The target is an AMP-binding enzyme C-terminal domain-containing protein from Actinomycetota.

Target sequence: MTITGRLTAVIIRGGENISIAEVEGVLERHPAVRHAVVIGYPDDRLGERVAAVVVAPSDFDLTACRQWFADQAVARFKTPEHVVRVDAIPTLAAGKPDRAALARLLSDSLG

Starting antibody Fv, numbered sequentially along each chain: VH: EVQLQQSGPELVKPGASVKISCKASGYTSRYFMFNWMKQSPEKSLEWIGEISLHTGGTTDNQKFKAKATLTVDKSSSTAYMQLKSLTSEDSAVYYCARNDFDYWGQGTSVTVSS VL: DIVLTQSPASLAVSLGQRATISCRASESVTADNFMGLQWYQQKPGQPPKVLIYAASKLESGVPARFSGSGSGTDFSLNIHPVEEDDIAMYFCQQDYLDPLTFGGGTKLEIK

Folding the sequences together gives this model.
Amino acid sequence: MTITGRLTAVIIRGGENISIAEVEGVLERHPAVRHAVVIGYPDDRLGERVAAVVVAPSDFDLTACRQWFADQAVARFKTPEHVVRVDAIPTLAAGKPDRAALARLLSDSLG
Amino acid sequence: EVQLQQSGPELVKPGASVKISCKASGYTSRYFMFNWMKQSPEKSLEWIGEISLHTGGTTDNQKFKAKATLTVDKSSSTAYMQLKSLTSEDSAVYYCARNDFDYWGQGTSVTVSS
Amino acid sequence: DIVLTQSPASLAVSLGQRATISCRASESVTADNFMGLQWYQQKPGQPPKVLIYAASKLESGVPARFSGSGSGTDFSLNIHPVEEDDIAMYFCQQDYLDPLTFGGGTKLEIK
Repeated sequence: MTITGRLTAVIIRGGENISIAEVEGVLERHPAVRHAVVIGYPDDRLGERVAAVVVAPSDFDLTACRQWFADQAVARFKTPEHVVRVDAIPTLAAGKPDRAALARLLSDSLG
Repeated sequence: EVQLQQSGPELVKPGASVKISCKASGYTSRYFMFNWMKQSPEKSLEWIGEISLHTGGTTDNQKFKAKATLTVDKSSSTAYMQLKSLTSEDSAVYYCARNDFDYWGQGTSVTVSS
Repeated sequence: DIVLTQSPASLAVSLGQRATISCRASESVTADNFMGLQWYQQKPGQPPKVLIYAASKLESGVPARFSGSGSGTDFSLNIHPVEEDDIAMYFCQQDYLDPLTFGGGTKLEIK
């Protein structure tokens, strides 16, 4: 199941609306990425920054992610600034991503 | 206030390597990327790449991938750039800056002389 | 890579007059409301200092006599009135696509 039906869900980074579905689509085109959930995290300067939680091999990291976005000619401001690799995406009933759990996972990985 | 303090000038021989540093202080954000730039006397600034203080993740300019290696030491809040196989074309002032380019280090002069 | 072409390469302006510096990108550095174009001032022996970000937004602490305009591929830095403290090199820079690139610079002098 994909999360592509959320066309109005955005991350607001420095006043710019970034489509979550667009960024997830770019991630999921990567051969090693099985599933991606893109989420905004708080930033004192920009309001939000872009993070991704990915189901991928253990060697998929921020370097691999940013190289992929560069290879796909995606604008830098849309590119994930933090990447967390997981074995499975936390889910709610009906298989929807558990965004609260993802936010906590992201917060913990940022320290 | 954020400050970036770079290591001092380097005079090195062709073919050698040099490692220059950039120490960050006064930041509070958990998001901190060091960016490295090269400025030669007759050329514009060139972006070498960036490295995350917190994860060590990099984005590299392919032009410099074979020349420069970026690393960090999180415990000392210090980024490093190693330049290898130095030639006279590597003689330049090298700057670090944080992710939004609002704070820059003072620059490190590298001179490669025969 | 996005090439930024500045013009003129050097400019001599009388005190109190207007200086205009152009930056042309080889491809668009804007999308939606994002403006991936910055202007920097660099005085001898000093690192660059950001003046304008997002094409037209004045960095904190920068005098209002500096202004930026443009979109797409064509951008301008305007200095009015020019003061003696403005003798410096000026660079444009794009952060729209990796790799980040800088313009060739424009030297401003007082005649």

All structures and outcomes described here are computed predictions, and none has been verified by measurement.

The first round changes heavy-chain glycine 57 to leucine, and predicted binding comes out far weaker than for the starting design, which remains the baseline. Gly57, in CDR-H2, only grazes target Leu62 and Thr63. The variant cannot be placed reliably on the target, so it is only an inference that a side chain crowds this spot or disturbs the loop.

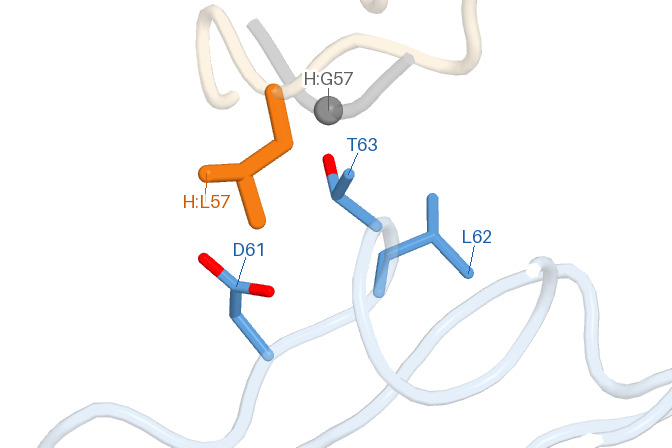
Heavy-chain glycine 57 to leucine near target Asp61, Leu62 and Thr63, with the old residue gray, the new one orange and the target's residues blue. Dashes in these pictures mark polar contacts in a single prediction; the text goes by what most predictions agree on, which may be fewer bonds.

When heavy-chain glycine 57 goes to phenylalanine instead, the binder's hold is expected to loosen sharply from the baseline. The light contact with target Leu62 and Thr63 again gives way to an uncertain placement. Branched and aromatic side chains fare alike, which suggests a need for glycine's small size or backbone freedom.

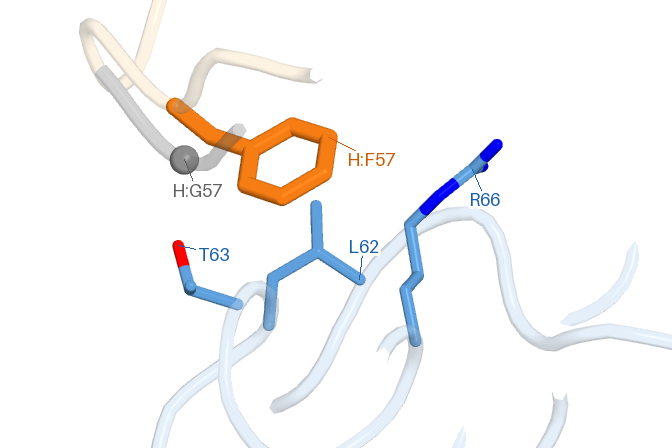
Heavy-chain glycine 57 to phenylalanine, with target Leu62, Thr63 and Arg66.

Introduced into the baseline, heavy-chain tyrosine 31 to aspartate produces a predicted loss in binding. In CDR-H1, the tyrosine lies against target Arg49 and Glu81 and hydrogen-bonds to the latter, whereas aspartate rests only against target His82. Light-chain Asp98 gains packing with target Arg76, but that apparently cannot make up for the ring's lost contacts. Tyrosine stays.

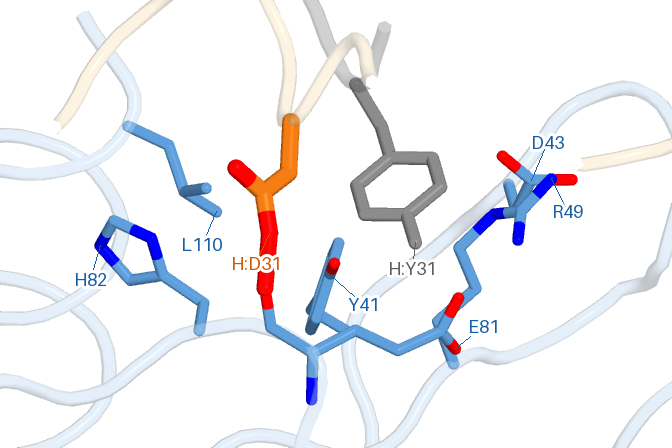
Heavy-chain tyrosine 31 to aspartate, with target Arg49, Glu81 and His82.

Relative to the baseline, light-chain glutamate 59 to arginine with light-chain leucine 97 to valine greatly weakens the modelled association. Beforehand, Glu59 in CDR-L2 brushes target Arg45, and Leu97 in CDR-L3 sits against target Ala73. Charge repulsion and shorter hydrophobic reach are both plausible costs, but the variant yields no dependable complex and the round does not separate them. Neither mutation is kept.

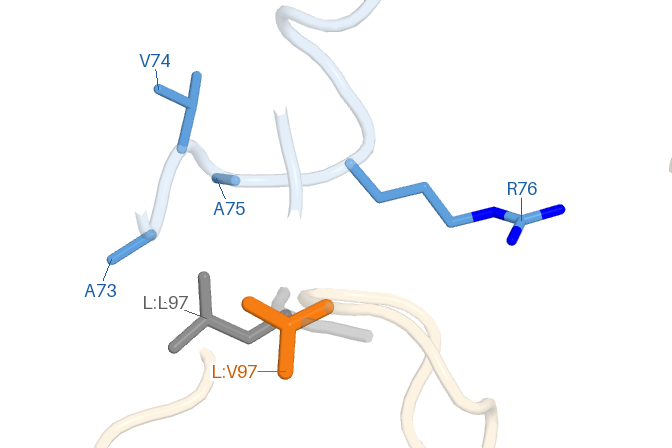
Light-chain leucine 97 to valine, with target Ala73, Val74, Ala75 and Arg76.

Next is heavy-chain asparagine 99 to tyrosine with heavy-chain aspartate 100 to glutamate, predicted to bind far more loosely than the baseline. In the original CDR-H3, Asn99 just reaches target Arg49, while Asp100 forms salt bridges with target Arg45 and Arg49. The variant's position is too uncertain to read contacts from. Added bulk may fit poorly beside these arginines, and the pair is dropped.

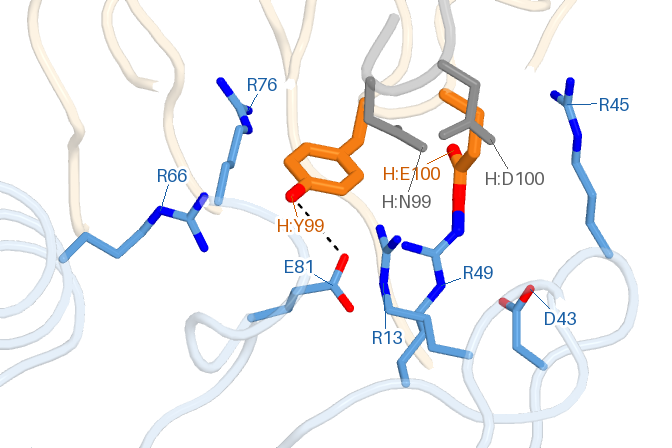
Heavy-chain asparagine 99 to tyrosine and aspartate 100 to glutamate, with target Asp43, Arg45 and Arg49.

The variant combining light-chain tyrosine 96 to arginine and light-chain leucine 97 to threonine is expected to bind more weakly than the baseline. Arg96 keeps the tyrosine's contact with target Ala75 and its backbone hydrogen bond to target Arg76, but loses target Phe77. Thr97 gives up target Ala73 and only skims target Arg76.

Elsewhere, light-chain Asn33 and Phe34 lose their hydrogen bonds to target Glu16, as does heavy-chain Tyr31 to target Glu81. Light-chain Lys57 gains one to the backbone of target Gly14, and light-chain Asp32 pairs with target Lys78 while approaching the like charge of target Glu22. The losses seem to outweigh the gains, and the baseline stands.

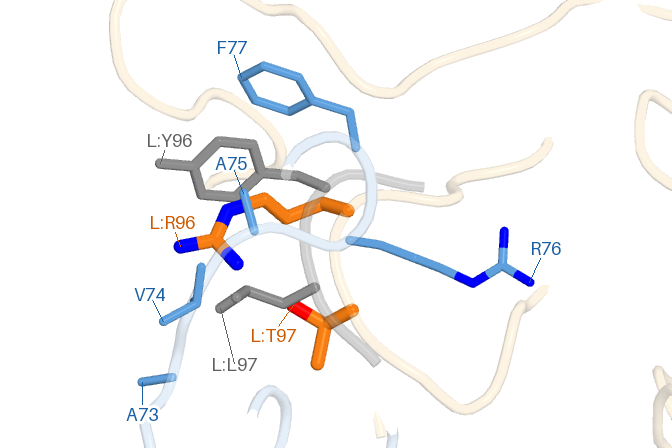
Light-chain tyrosine 96 to arginine and leucine 97 to threonine, with target Ala73, Ala75, Arg76 and Phe77.

With heavy-chain threonine 55 to serine and heavy-chain asparagine 99 to aspartate, predicted binding comes out far stronger than for the baseline. Position 55 stays marginal, still grazing target Leu62 but no longer His82. Where Asn99 hardly met target Arg49, Asp99 forms salt bridges with both target Arg45 and Arg49.

Its heavy-chain neighbours adjust: Arg98 settles against target Arg45, Asp100 loses its packing there and its bridge to target Arg49, and Asp102 loses its bridge to target Arg45. A well-placed negative charge with no added bulk is a plausible explanation, although this round does not isolate it. Both mutations enter the baseline.

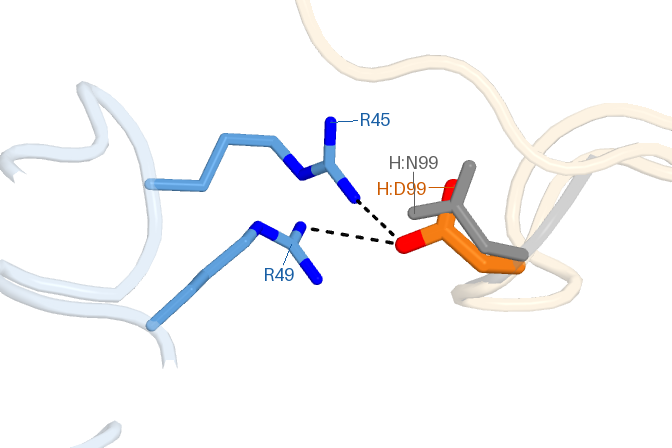
Heavy-chain asparagine 99 to aspartate, with target Arg45 and Arg49.

Once heavy-chain arginine 98 is changed to asparagine, the binder's hold is predicted to loosen from this baseline. Arg98 lies against target Arg45 despite their shared positive charge, while asparagine makes no lasting contact with the target. The packing, or arginine's role in shaping CDR-H3, may be worth more than relief from repulsion. Arginine is retained.

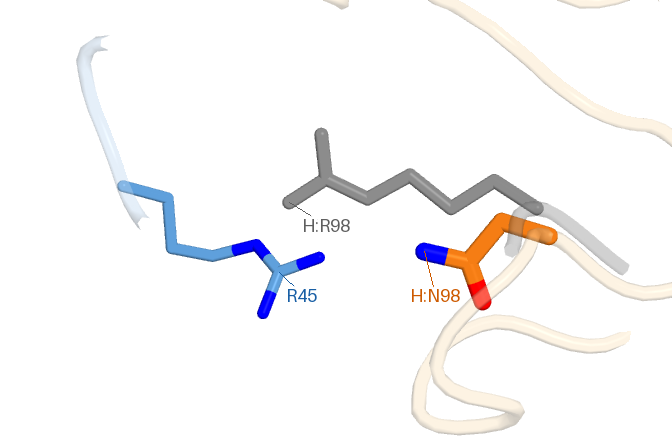
Heavy-chain arginine 98 to asparagine, with target Arg45.

Introduced into the baseline, heavy-chain aspartate 100 to leucine produces a gain in computed binding. It trades a salt bridge with target Arg45 for packing against that residue and target Leu46. Target Arg45 also gains a hydrogen bond from the backbone of heavy-chain Asp99 and recovers its bridge to heavy-chain Asp102. With those acids supplying charge, position 100 seems better spent on nonpolar contact. Leucine is carried forward.

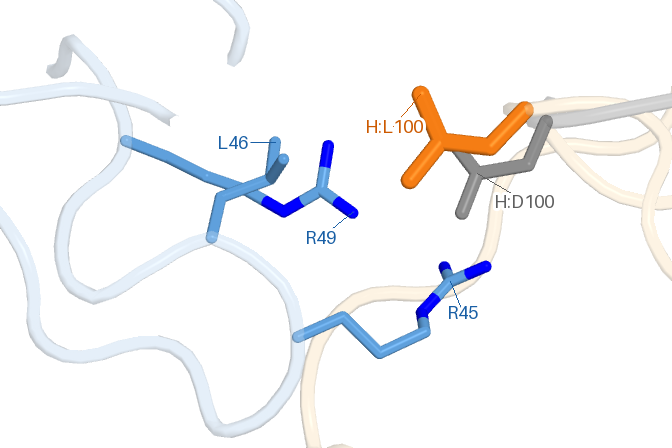
Heavy-chain aspartate 100 to leucine, with target Arg45, Leu46 and Arg49.

Relative to the updated baseline, heavy-chain aspartate 99 to threonine weakens the predicted association. The backbone hydrogen bond to target Arg45 survives, but the salt bridges to target Arg45 and Arg49 vanish, and a new contact between heavy-chain His54 and target Ser109 does not compensate. This single mutation supports the idea that the carboxylate itself matters, and aspartate stays.

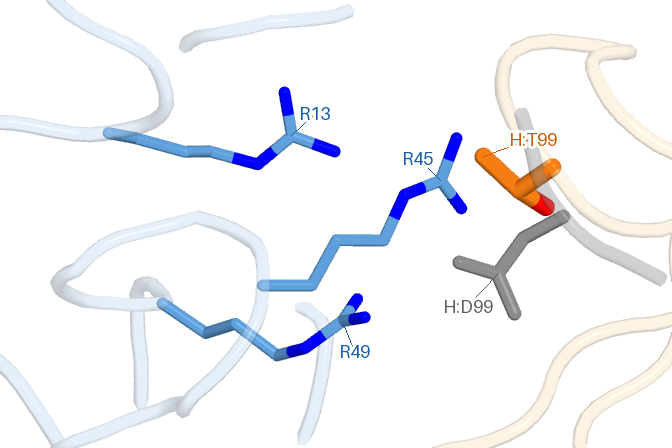
Heavy-chain aspartate 99 to threonine, with target Arg13, Arg45 and Arg49.

The next round pairs heavy-chain histidine 54 to isoleucine with light-chain tyrosine 96 to leucine, predicted to bind more tightly than the baseline. In CDR-H2, His54's hydrogen bond to the backbone of target Leu110 gives way to hydrophobic packing against that residue. Light-chain Leu96 loses target Phe77 but keeps target Ala75 and the backbone bond to target Arg76.

Heavy-chain Tyr31 shifts its packing from target Arg49 and Glu81 to target Leu110, and its backbone now bonds to target Arg49. Heavy-chain Met33 gains contact with target Arg66, while light-chain Phe34 loses its hydrogen bond to target Glu16. Better burial of target Leu110 may explain the gain, but neither mutation can be credited alone. Both are kept.

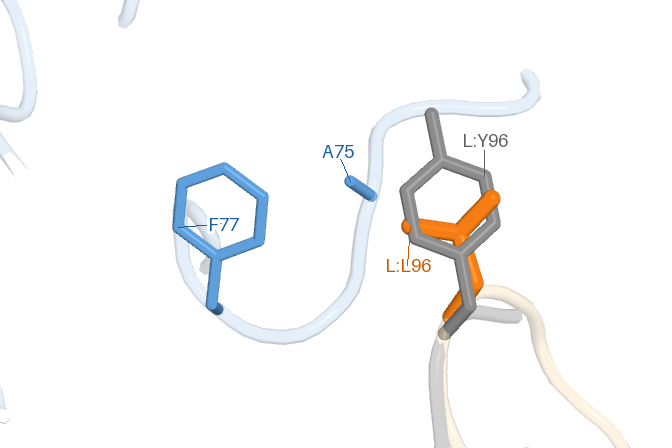
Light-chain tyrosine 96 to leucine, with target Ala75 and Phe77.

The variant carrying heavy-chain serine 55 to valine and heavy-chain aspartate 99 to glutamate is expected to bind far more weakly than the baseline. Valine rests against target Leu62, which serine only brushed. Glutamate keeps the bridge to target Arg49 and the backbone bond to target Arg45, but its other bridge moves from target Arg45 to Arg13.

Heavy-chain Met33 loses target Glu81, while heavy-chain Ser29 and Tyr31 gain contacts with target Asp43 and Arg49, respectively. The longer acid may misplace the charge, but the contacts do not readily explain so large a drop. The pair is discarded.

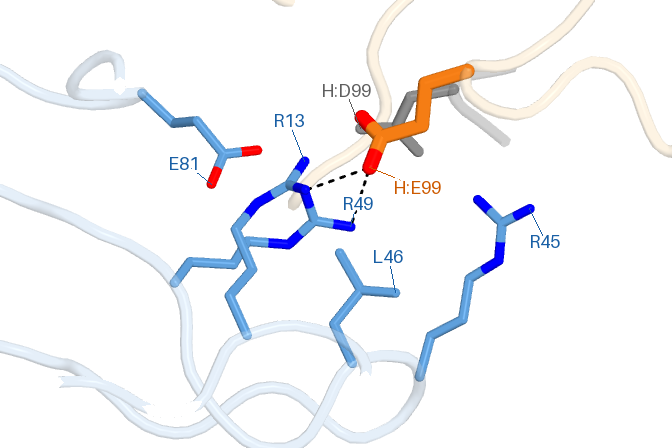
Heavy-chain aspartate 99 to glutamate, with target Arg13, Arg45, Arg49 and Glu81.

With heavy-chain aspartate 102 to tyrosine, modelled binding comes out weaker than for the baseline. This CDR-H3 position exchanges its salt bridge with target Arg45 for packing against it. Heavy-chain Arg98 also leaves target Arg45 and approaches the like charge of target Arg49. The acid probably helps balance this cluster of positive charges, and it is retained.

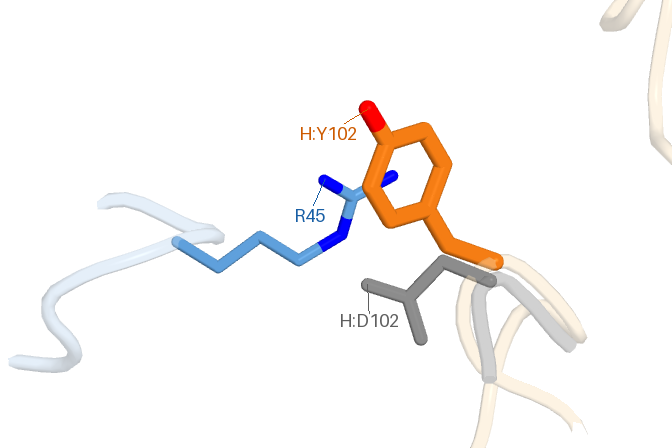
Heavy-chain aspartate 102 to tyrosine, with target Arg45.

When heavy-chain threonine 58 to valine and light-chain leucine 100 to tryptophan are both present, the binder's predicted hold stays about level with the baseline. Position 58 bonds to target Thr63 through its backbone, which valine can also do, and tryptophan lies against target Arg76 as leucine did. Other changes may cancel out: heavy-chain Arg30 gains a hydrogen bond to target Gly111, for example, while heavy-chain Tyr31 loses its bond to target Arg49. Neither mutation is adopted.

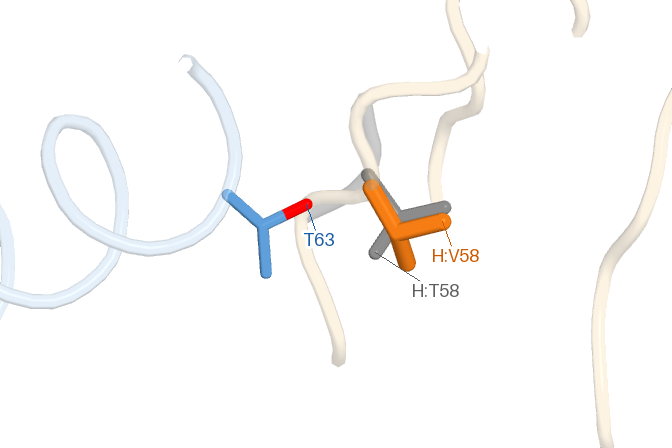
Heavy-chain threonine 58 to valine, with target Thr63.

Introduced into the baseline together, heavy-chain glycine 57 to tryptophan and light-chain alanine 31 to tyrosine produce a large predicted loss in binding. Gly57 lightly meets target Leu62 and Thr63, as Ala31 in CDR-L1 does target Ala75 and Phe77. No trustworthy arrangement emerges with the larger residues. This fits the earlier results at position 57, but leaves the light-chain mutation's own effect unknown. Both are set aside.

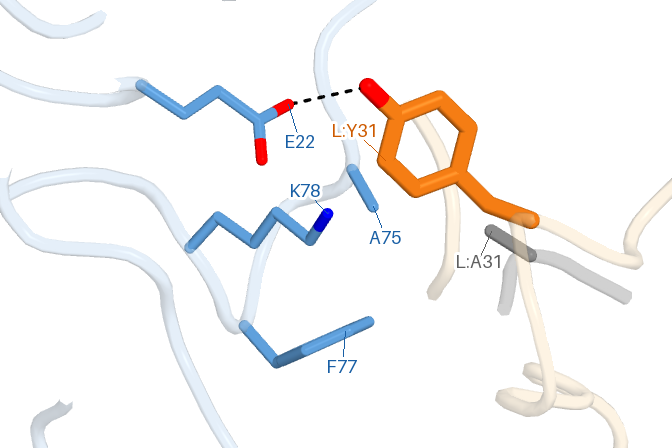
Light-chain alanine 31 to tyrosine, with target Glu22, Ala75, Phe77 and Lys78.

Relative to the baseline, heavy-chain methionine 33 to tryptophan with light-chain phenylalanine 34 to arginine leaves the computed association about unchanged. Trp33 keeps methionine's contacts with target Arg66 and Glu81, reaches target Leu62 and hydrogen-bonds to target Glu81. Arg34 lies against target Glu16 and Phe77, as phenylalanine did. CDR-L3 also gains contacts with target Ala70, Arg76 and Phe77. Why these additions bring no benefit is unclear, and the baseline stands.

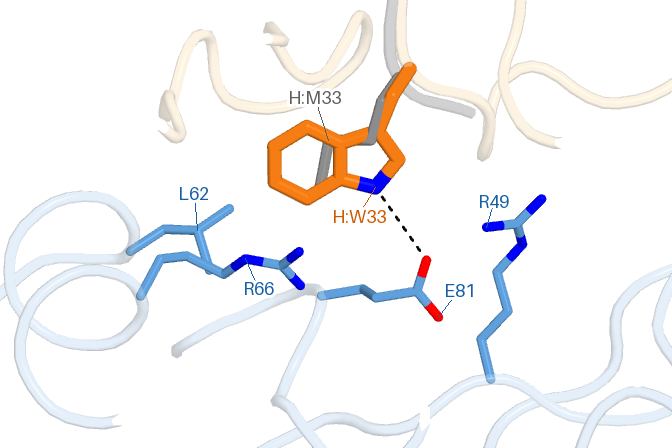
Heavy-chain methionine 33 to tryptophan, with target Arg49, Leu62, Arg66 and Glu81.

The best design overall carries heavy-chain histidine 54 to isoleucine, threonine 55 to serine, asparagine 99 to aspartate and aspartate 100 to leucine, plus light-chain tyrosine 96 to leucine. It is predicted to bind far better than the starting design, and its interface is modelled with confidence.

Final sequence: VH: EVQLQQSGPELVKPGASVKISCKASGYTSRYFMFNWMKQSPEKSLEWIGEISLISGGTTDNQKFKAKATLTVDKSSSTAYMQLKSLTSEDSAVYYCARDLFDYWGQGTSVTVSS VL: DIVLTQSPASLAVSLGQRATISCRASESVTADNFMGLQWYQQKPGQPPKVLIYAASKLESGVPARFSGSGSGTDFSLNIHPVEEDDIAMYFCQQDLLDPLTFGGGTKLEIK

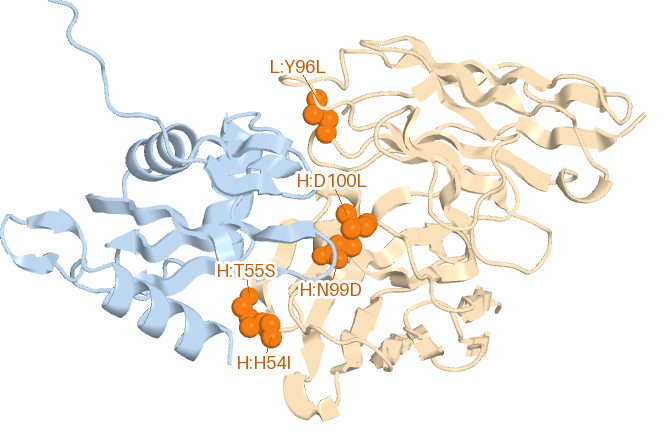
The whole final complex, with the target pale blue, the binder pale orange and the side chains that differ from the start as orange spheres.

Against this target, the predictions favor short acids facing its arginines, with nonpolar packing alongside. The clearest case is CDR-H3, where heavy-chain Asp99 bridges target Arg45 and Arg49, heavy-chain Asp102 and Arg98 engage target Arg45, and heavy-chain Leu100 covers target Arg45 and Leu46. Single mutations support each of these choices. Heavy-chain Glu50 pairs with target Arg66 and Arg76, and light-chain Asp98 and Asp32 with target Arg76 and Lys78, respectively, though no round tests those positions.

Around the charged contacts, the predictions favor tyrosine at heavy-chain 31, against target Tyr41 and Leu110. They also favor, as a pair, aliphatic side chains at heavy-chain 54 and light-chain 96, facing target Leu110 and Ala75. Light-chain Leu97 at target Ala73 seems worth keeping, although its replacements are only tested alongside other mutations.

The changes they disfavor are a bulky residue in place of heavy-chain Gly57, loss of the negative charge at heavy-chain 99 or 102 and, on evidence from paired mutations only, a larger side chain at heavy-chain 99. Neither removing a like-charge contact nor adding new contacts is enough in itself to improve predicted binding.